The starting design is a 116-residue nanobody set against a four-helix bundle protein from an unclassified Chloroflexota bacterium. No binding was measured: every structure and outcome here is a computer prediction.

Target: MATAPRNIQERTFEFGVRVIRLVDRLPRTNAGNMIGQQLIRAGTSVGANMQEADAAESKKDFIHKTGIALKEAKESYYWLRLVDATLLPNDAEVKALMQEARELSLSLGAIKSRASKSRLVRRNSVSS

Starting nanobody: QVQLVESGGGLVQPRGSLRLSCAASGFISSFLLVSWYRQAPGKEREMVSTINISKGTTNYSDSVKGRFTISRDNAKNTVYLHMNSLKPEDTAVYYCNAFNYGTDPWGQGTQVTVSS

Backbone model:
């Protein structure tokens, strides 16, 4: 793993890759297939939406795309929690991905929040 | 920490033109979006124009479409706002903003006054 912080684009791409590889290891049961489909969709959508945010045409557009990515990171965390509780208990990669999904949610939330506050930029009544 | 300095404002007659500059103390290629905002007395600050630095795509508010053009010069670390067909309604302090996920610096602004 890299020792320096990766940019969010690379980090969310890597998350998608790891999710795909994890889903390939799920049991081929009704639950495994169903949860796997939801997890792979949500997990790969995080990076896909951040790729779109990289091409944003305005800060408003960036906030929207980042907001979608944030929701997908949170959804990924939920599916990973179900995998950890049922399909692959005590699996090291599941737990690492749960931690990464939480960290991505915090990072994306902070990015979105900062962009939102800047777009609002204090009105002409900025307290002095 | 990158600092932004706007310049090029001034007094201009209606239908006149001005070019604003937003010079960065660091590389503008490190930013995702650079935007011009403006704030007239008694009004909220509003977005005027935005450029995506890496893609070169641009966006304009409806009030300035067809009259204003945003552009960049990466070698000079500067973003420009070319303002044509100026109207008294364009009178405002114009601010430059740059955004890169975790950073969002603002300039101090440059006054544009279009005489009535």
């Amino acid at each position: 793993m890299a020792t320096a912080p990766r940019n969010i684009q690379e980090r969310t791409f890597e998350f998608g890759v790891r999710v795909i590889r994890l889903v390939d290891r799920l049991p081929r049961t009704n639950a495994g297939n169903m949860i796997g489909q939801q997890l792979i969709r949500a997990g790969t959508s995080v990076g896909a939406n951040m790729q779109e945010a990289d091409a944003a045409e305005s800060k408003k557009d960036f906030i929207h795309k980042t907001g979608i990515a944030l929701k997908e990171a949170k959804e990924s965390y939920y599916w990973l929690r179900l995998v950890d509780a049922t399909l692959l208990p005590n699996d090291a990669e599941v737990k690492a991905l749960m931690q990464e999904a939480r960290e991505l949610s915090l990072s994306l939330g902070a990015i979105k929040s900062r962009a939102s506050k800047s777009r609002l930029v204090r009105r002409n009544s900025v307290s002095s | 920490q990158v600092q932004l300095v706007e310049s090029g404002g001034g007094l201009v007659q209606p239908r006149g033109s001005l070019r604003l500059s937003c010079a960065a103390s660091g590389f503008i290629s490190s930013f995702l979006l650079v935007s011009w905002y403006r704030q007239a007395p008694g009004k909220e600050r509003e977005m005027v124009s935005t450029i995506n630095i890496s893609k070169g795509t641009t966006n304009y508010s409806d009030s300035v479409k067809g009259r204003f053009t945003i552009s960049r010069d990466n070698a000079k670390n500067t973003v420009y706002l070319h303002m044509n067909s100026l109207k008294p309604e364009d009178t405002a302090v114009y601010y430059c903003n740059a955004f890169n996920y975790g950073t969002d610096p603002w300039g101090q602004g440059t006054q544009v006054t279009v005489s009535s």

Numbering is sequential along each chain, without an antibody numbering scheme. The nanobody's CDR3 loop rests F99 and Y101 against a largely hydrophobic target patch formed by I8, F62, I111 and A115, while its N97 and D104 meet target K59. In CDR1, L32 and L33 touch target D54, K59 and F62, and CDR2 follows target residues 54 to 58.

Every swap is in the nanobody. Each variant is built on the best design so far, and its swaps carry forward only if it comes out ahead.

## G102→D

G102 in CDR3 only grazes target R114. What does an acidic side chain do here?

Result: The modelled interface improves, and D102 is kept. It still hardly touches R114, but the nanobody's N100 gains a backbone hydrogen bond to that arginine, and Y101 reaches target M50. Replacing a flexible glycine may steady the loop.

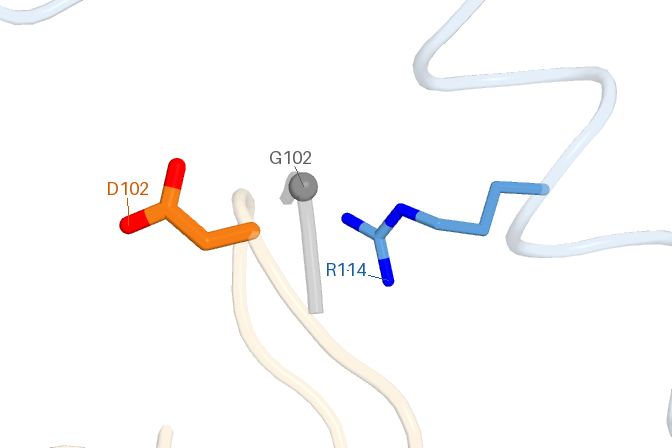
G102→D beside target R114, with the old side chain gray, the new one orange and target residues blue. These views use one predicted model apiece and draw its polar contacts as dashes; the text follows the consensus of the predictions, so the two can differ.

## Y101→F + D104→L

Y101 packs against target I8, M50, F62 and I111 and hydrogen-bonds to Q9, while D104 now forms a salt bridge with target R114. What if both lose their polar groups?

Result: Predicted binding is far weaker, with no reliable pose. The tyrosine hydroxyl, the aspartate's charge or both could be responsible.

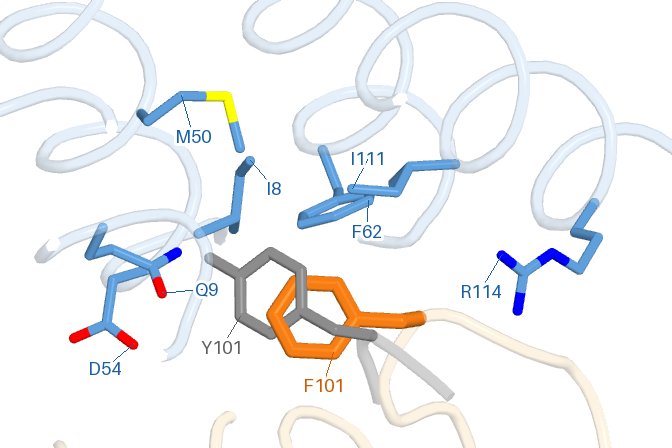
Y101→F with target I8, Q9, M50, D54, F62, I111 and R114.

## F99→A + Y101→F

F99 in CDR3 lies against target K59, F62 and A115. How does trimming it to alanine fare, with Y101 also losing its hydroxyl?

Result: The variant falls far behind in the prediction and finds no convincing placement. Lost packing and a lost bond to target Q9 are both plausible causes.

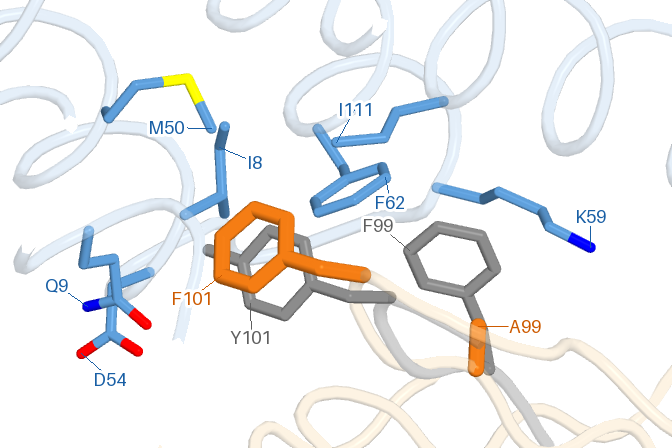
F99→A + Y101→F amid target I8, Q9, M50, K59, F62 and I111.

## Y101→W + D104→Q

What happens with a larger ring on Y101's hydrophobic patch and a neutral amide in place of D104, the partner of target R114?

Result: The modelled interface deteriorates sharply, leaving the pose uncertain. Glutamine cannot form a salt bridge and tryptophan needs more room, but this pair cannot separate those effects.

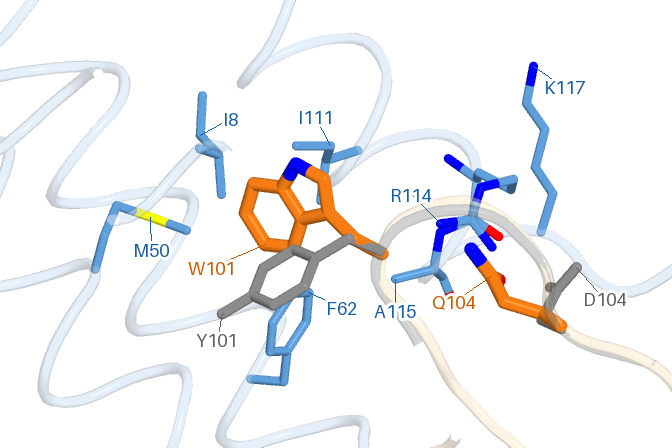
Y101→W + D104→Q laid onto the earlier pose, near target I8, M50, F62, I111 and R114.

## L32→H + K55→M

L32 in CDR1 leans on target F62, and K55 in CDR2 on target A55. Do histidine and methionine suit these spots?

Result: This variant is predicted to bind more weakly. M55 keeps the A55 contact, while H32 trades F62 for a hydrogen bond to target D54, and N100 loses its bond to target R114. Giving up hydrophobic packing may be the cost, though neither swap is tested alone.

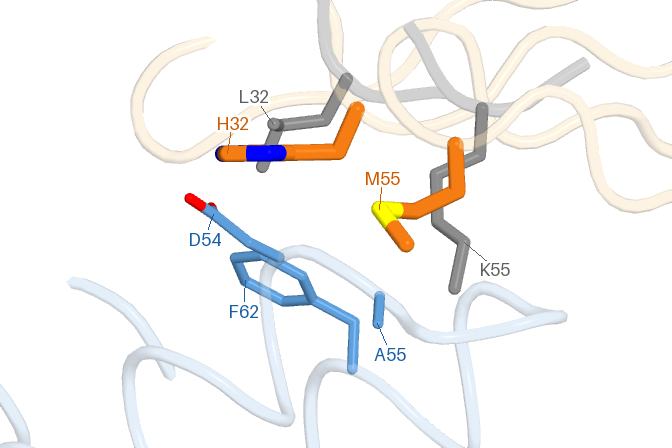
L32→H + K55→M beside target D54, A55 and F62.

## L33→S

L33 in CDR1 sits against target S58 and K59. Can a small polar residue take its place?

Result: Predicted binding becomes much weaker, and no dependable pose emerges. Leucine probably supplies nonpolar bulk against the lysine's carbon chain that serine cannot.

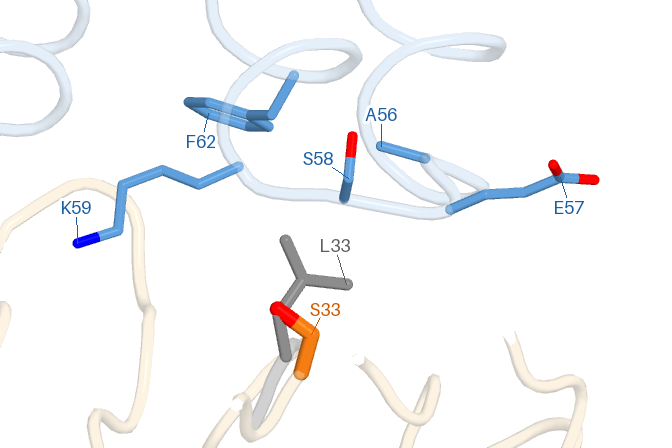
L33→S laid onto the earlier pose, beside target A56, E57, S58, K59 and F62.

## L32→I

Does L32's contact with target F62 depend on where the side chain branches?

Result: The prediction is essentially unchanged, so leucine stays. I32 touches target F62 and D54, suggesting that either aliphatic shape fits.

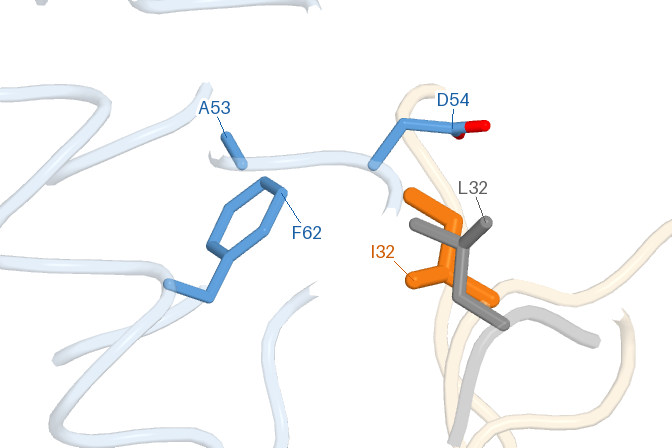
L32→I near target A53, D54 and F62.

## N97→W + Y101→H

N97 in CDR3 hydrogen-bonds to target K59, and Y101 spans the patch from target I8 to I111. What follows from enlarging one and shrinking the other?

Result: The pair comes out far behind in the prediction. The pose shifts, W97 packs against K59 without the hydrogen bond, and H101 retains only I111. New salt bridges elsewhere apparently cannot offset these losses.

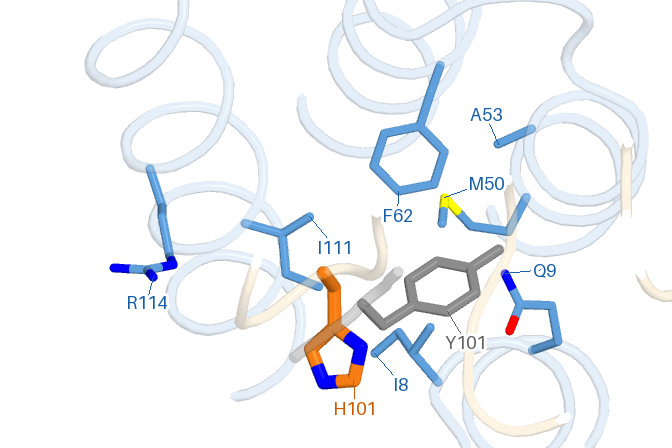
Y101→H with target I8, Q9, M50, A53, F62, I111 and R114.

## L32→Y + Y101→T

L32 touches target F62, while Y101 touches both F62 and Q9. Can the tyrosine move from CDR3 to CDR1?

Result: Predicted binding is weaker. In a shifted pose, Y32 packs on F62 and takes over the hydrogen bond to Q9, but T101 reaches only target I111. The Q9 bond seems insufficient with target I8 and M50 left uncovered.

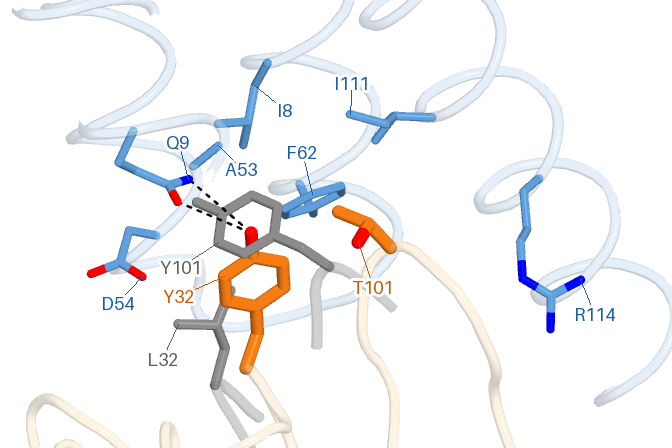
L32→Y + Y101→T around target I8, Q9, D54, F62 and I111.

## F99→L + T103→I

F99 contacts target K59, F62 and A115, whereas its CDR3 neighbor T103 just brushes target R114. How do two aliphatic replacements fare?

Result: The variant is predicted to bind more tightly and becomes the best design so far. L99 keeps all of phenylalanine's partners, so a ring appears unnecessary, and I103 remains peripheral. The nanobody's L33 picks up target A56 and its W106 picks up target R119, although N100 loses its R114 bond. Neither swap can be credited alone.

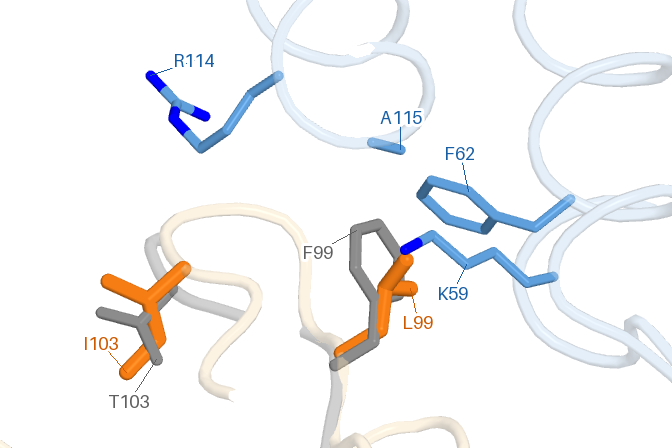
F99→L + T103→I near target K59, F62, R114 and A115.

## K55→G + L99→N

K55 now only skims target A55, and L99 packs against target K59, F62 and A115. What do glycine and a polar residue of leucine's size do?

Result: The modelled interface deteriorates. G55 has no lasting contact, and N99 makes only faint contact with K59 and F62. Position 99 probably needs a nonpolar side chain, though glycine may also loosen CDR2.

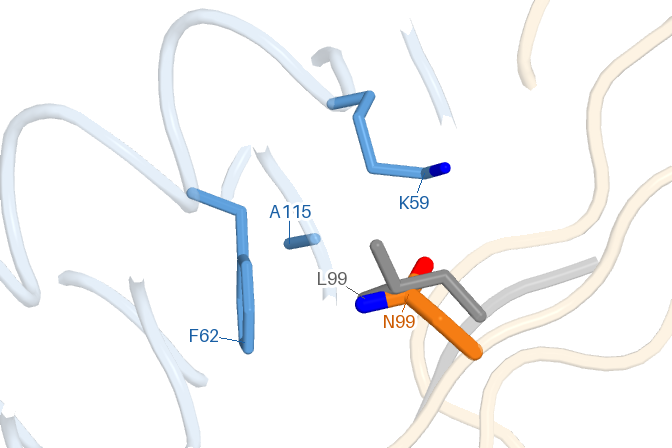
L99→N beside target K59, F62 and A115.

## Y101→W

Y101 covers target I8, M50, F62 and I111 and now hydrogen-bonds to both Q9 and D54. What does tryptophan do on its own?

Result: Predicted binding stays about level, so the swap is not kept. W101 holds the Q9 bond and adds packing on target Q9 and A53, but drops the D54 bond, perhaps an even trade. This casts suspicion on D104→Q in the earlier pairing, although the surrounding design has since changed.

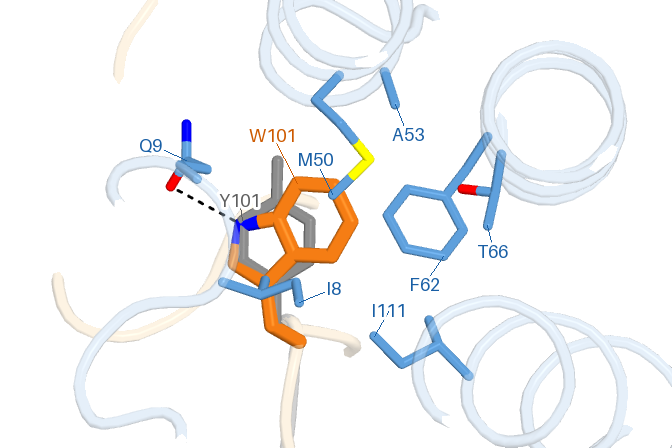
Y101→W among target I8, Q9, M50, A53, F62, T66 and I111.

## L32→K

L32 lies against target D54 and F62. How does a positive charge fare between an acid and an aromatic ring?

Result: It comes out behind in the prediction. K32 forms a salt bridge with D54 but leaves F62, the pose shifts, and Y101 loses its own bond to D54. The charge pair seems a poor substitute for hydrophobic contact.

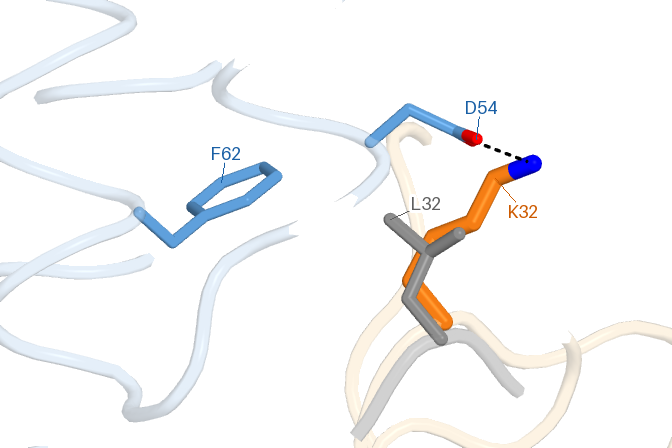
L32→K beside target D54 and F62.

## T50→A + Y101→W

T50 in CDR2 rests on target E57 and S58, and Y101 occupies the patch around target F62. What if alanine at 50 accompanies tryptophan at 101?

Result: Predicted binding is stronger, and both swaps are kept. A50 scarcely touches E57, while the nanobody's L33 gains target E57 and K59 and its N52 gains target A55. W101 covers its patch, now including target D54. Since tryptophan alone was neutral, the gain points to alanine or the combination, perhaps because a smaller residue lets the target loop settle closer.

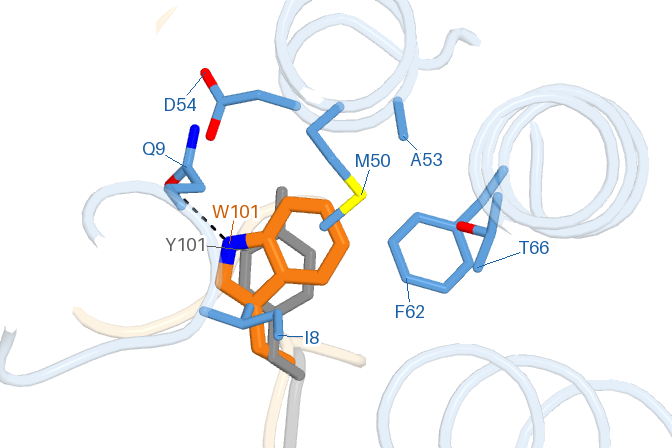
Y101→W among target I8, Q9, M50, A53, D54, F62 and T66.

## L32→K + N52→I

L32 contacts target D54 and F62, and N52 in CDR2 hydrogen-bonds to the target backbone at D54 and A56. What happens with lysine and isoleucine here?

Result: The modelled interface deteriorates badly. The nanobody adopts a different pose, with K32 on target Y78 and I52 without a stable partner. Lysine was already unfavorable alone, and isoleucine's inability to make those hydrogen bonds probably adds to the damage.

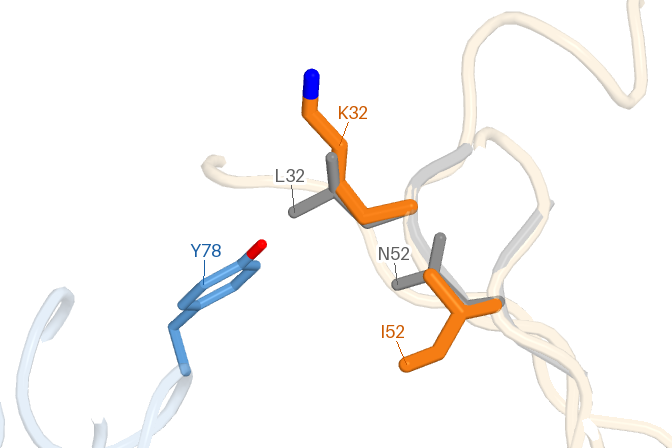
L32→K + N52→I near target Y78, with the old binder laid onto the new pose.

## K55→R + D102→E

K55 touches target A55, and D102 now makes a backbone hydrogen bond with target R114. Do longer side chains of the same charge matter?

Result: The prediction hardly moves, and neither swap is kept. Both contacts persist, and neither seems to depend on exact side-chain length.

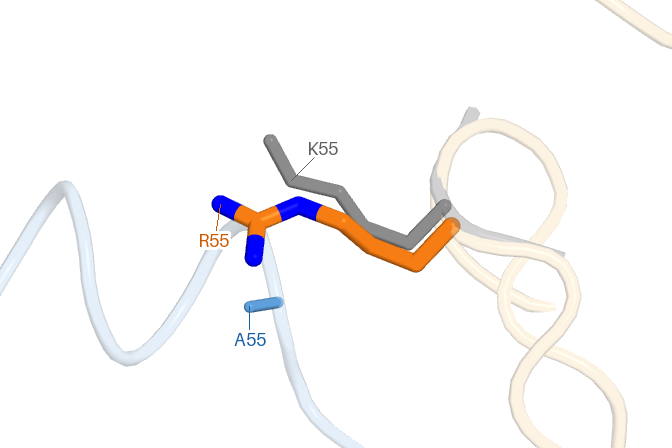
K55→R beside target A55.

## W101→F + D104→N

W101 fills its patch and hydrogen-bonds to target Q9, while D104 now forms a salt bridge with target K59 and a hydrogen bond with S118. How do a smaller ring and an uncharged amide compare?

Result: This variant is predicted to bind far more weakly. F101 loses the Q9 bond along with target A53 and I111, and N104 keeps S118 but loses the salt bridge. Either loss could matter.

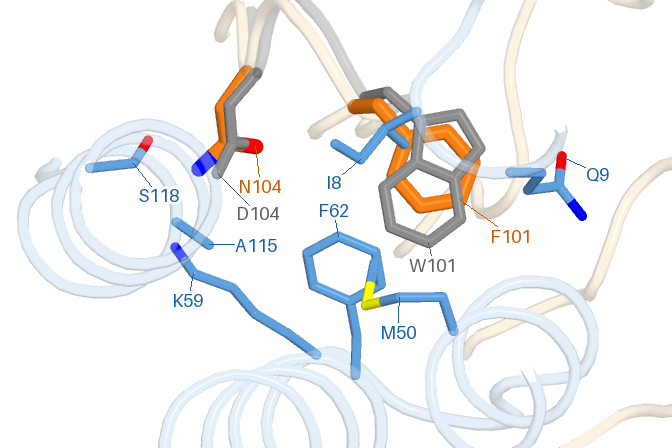
W101→F + D104→N with target I8, Q9, M50, K59, F62, A115 and S118.

## The best design and what the target favors

The best design overall carries T50→A + F99→L + Y101→W + G102→D + T103→I. It comes out far ahead of the start in the prediction, though its modelled interface is only moderately confident.

Final nanobody: QVQLVESGGGLVQPRGSLRLSCAASGFISSFLLVSWYRQAPGKEREMVSAINISKGTTNYSDSVKGRFTISRDNAKNTVYLHMNSLKPEDTAVYYCNALNWDIDPWGQGTQVTVSS

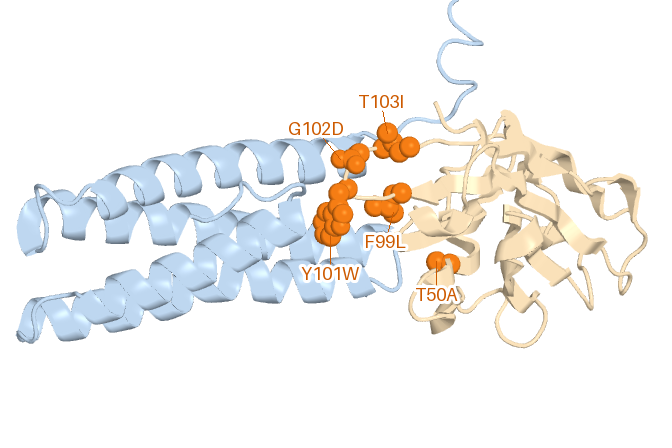
The final complex, with the target pale blue, the nanobody pale orange and side chains that differ from the start as orange spheres.

The predictions favor a large aromatic hydrogen-bond donor, tryptophan or tyrosine, at nanobody position 101, covering target I8, M50, F62 and I111 while bonding to Q9. Around it they favor hydrophobic residues against target K59 and F62: leucine or isoleucine at 32, leucine at 33, and leucine or phenylalanine at 99.

The favored polar contacts come from the nanobody's N52 on the target backbone, N97 on target K59, and D104 on K59 or R114. Every variant replacing one of these fell far behind in the prediction, though always alongside another swap. Aspartate or glutamate suits position 102, and alanine suits 50 when tryptophan occupies 101.

The predictions argue against serine at 33, lysine at 32, and, from paired swaps only, shrinking 101 or making 99 tiny or polar. Above all, they discourage giving up hydrophobic packing around target F62 for a new hydrogen bond or salt bridge.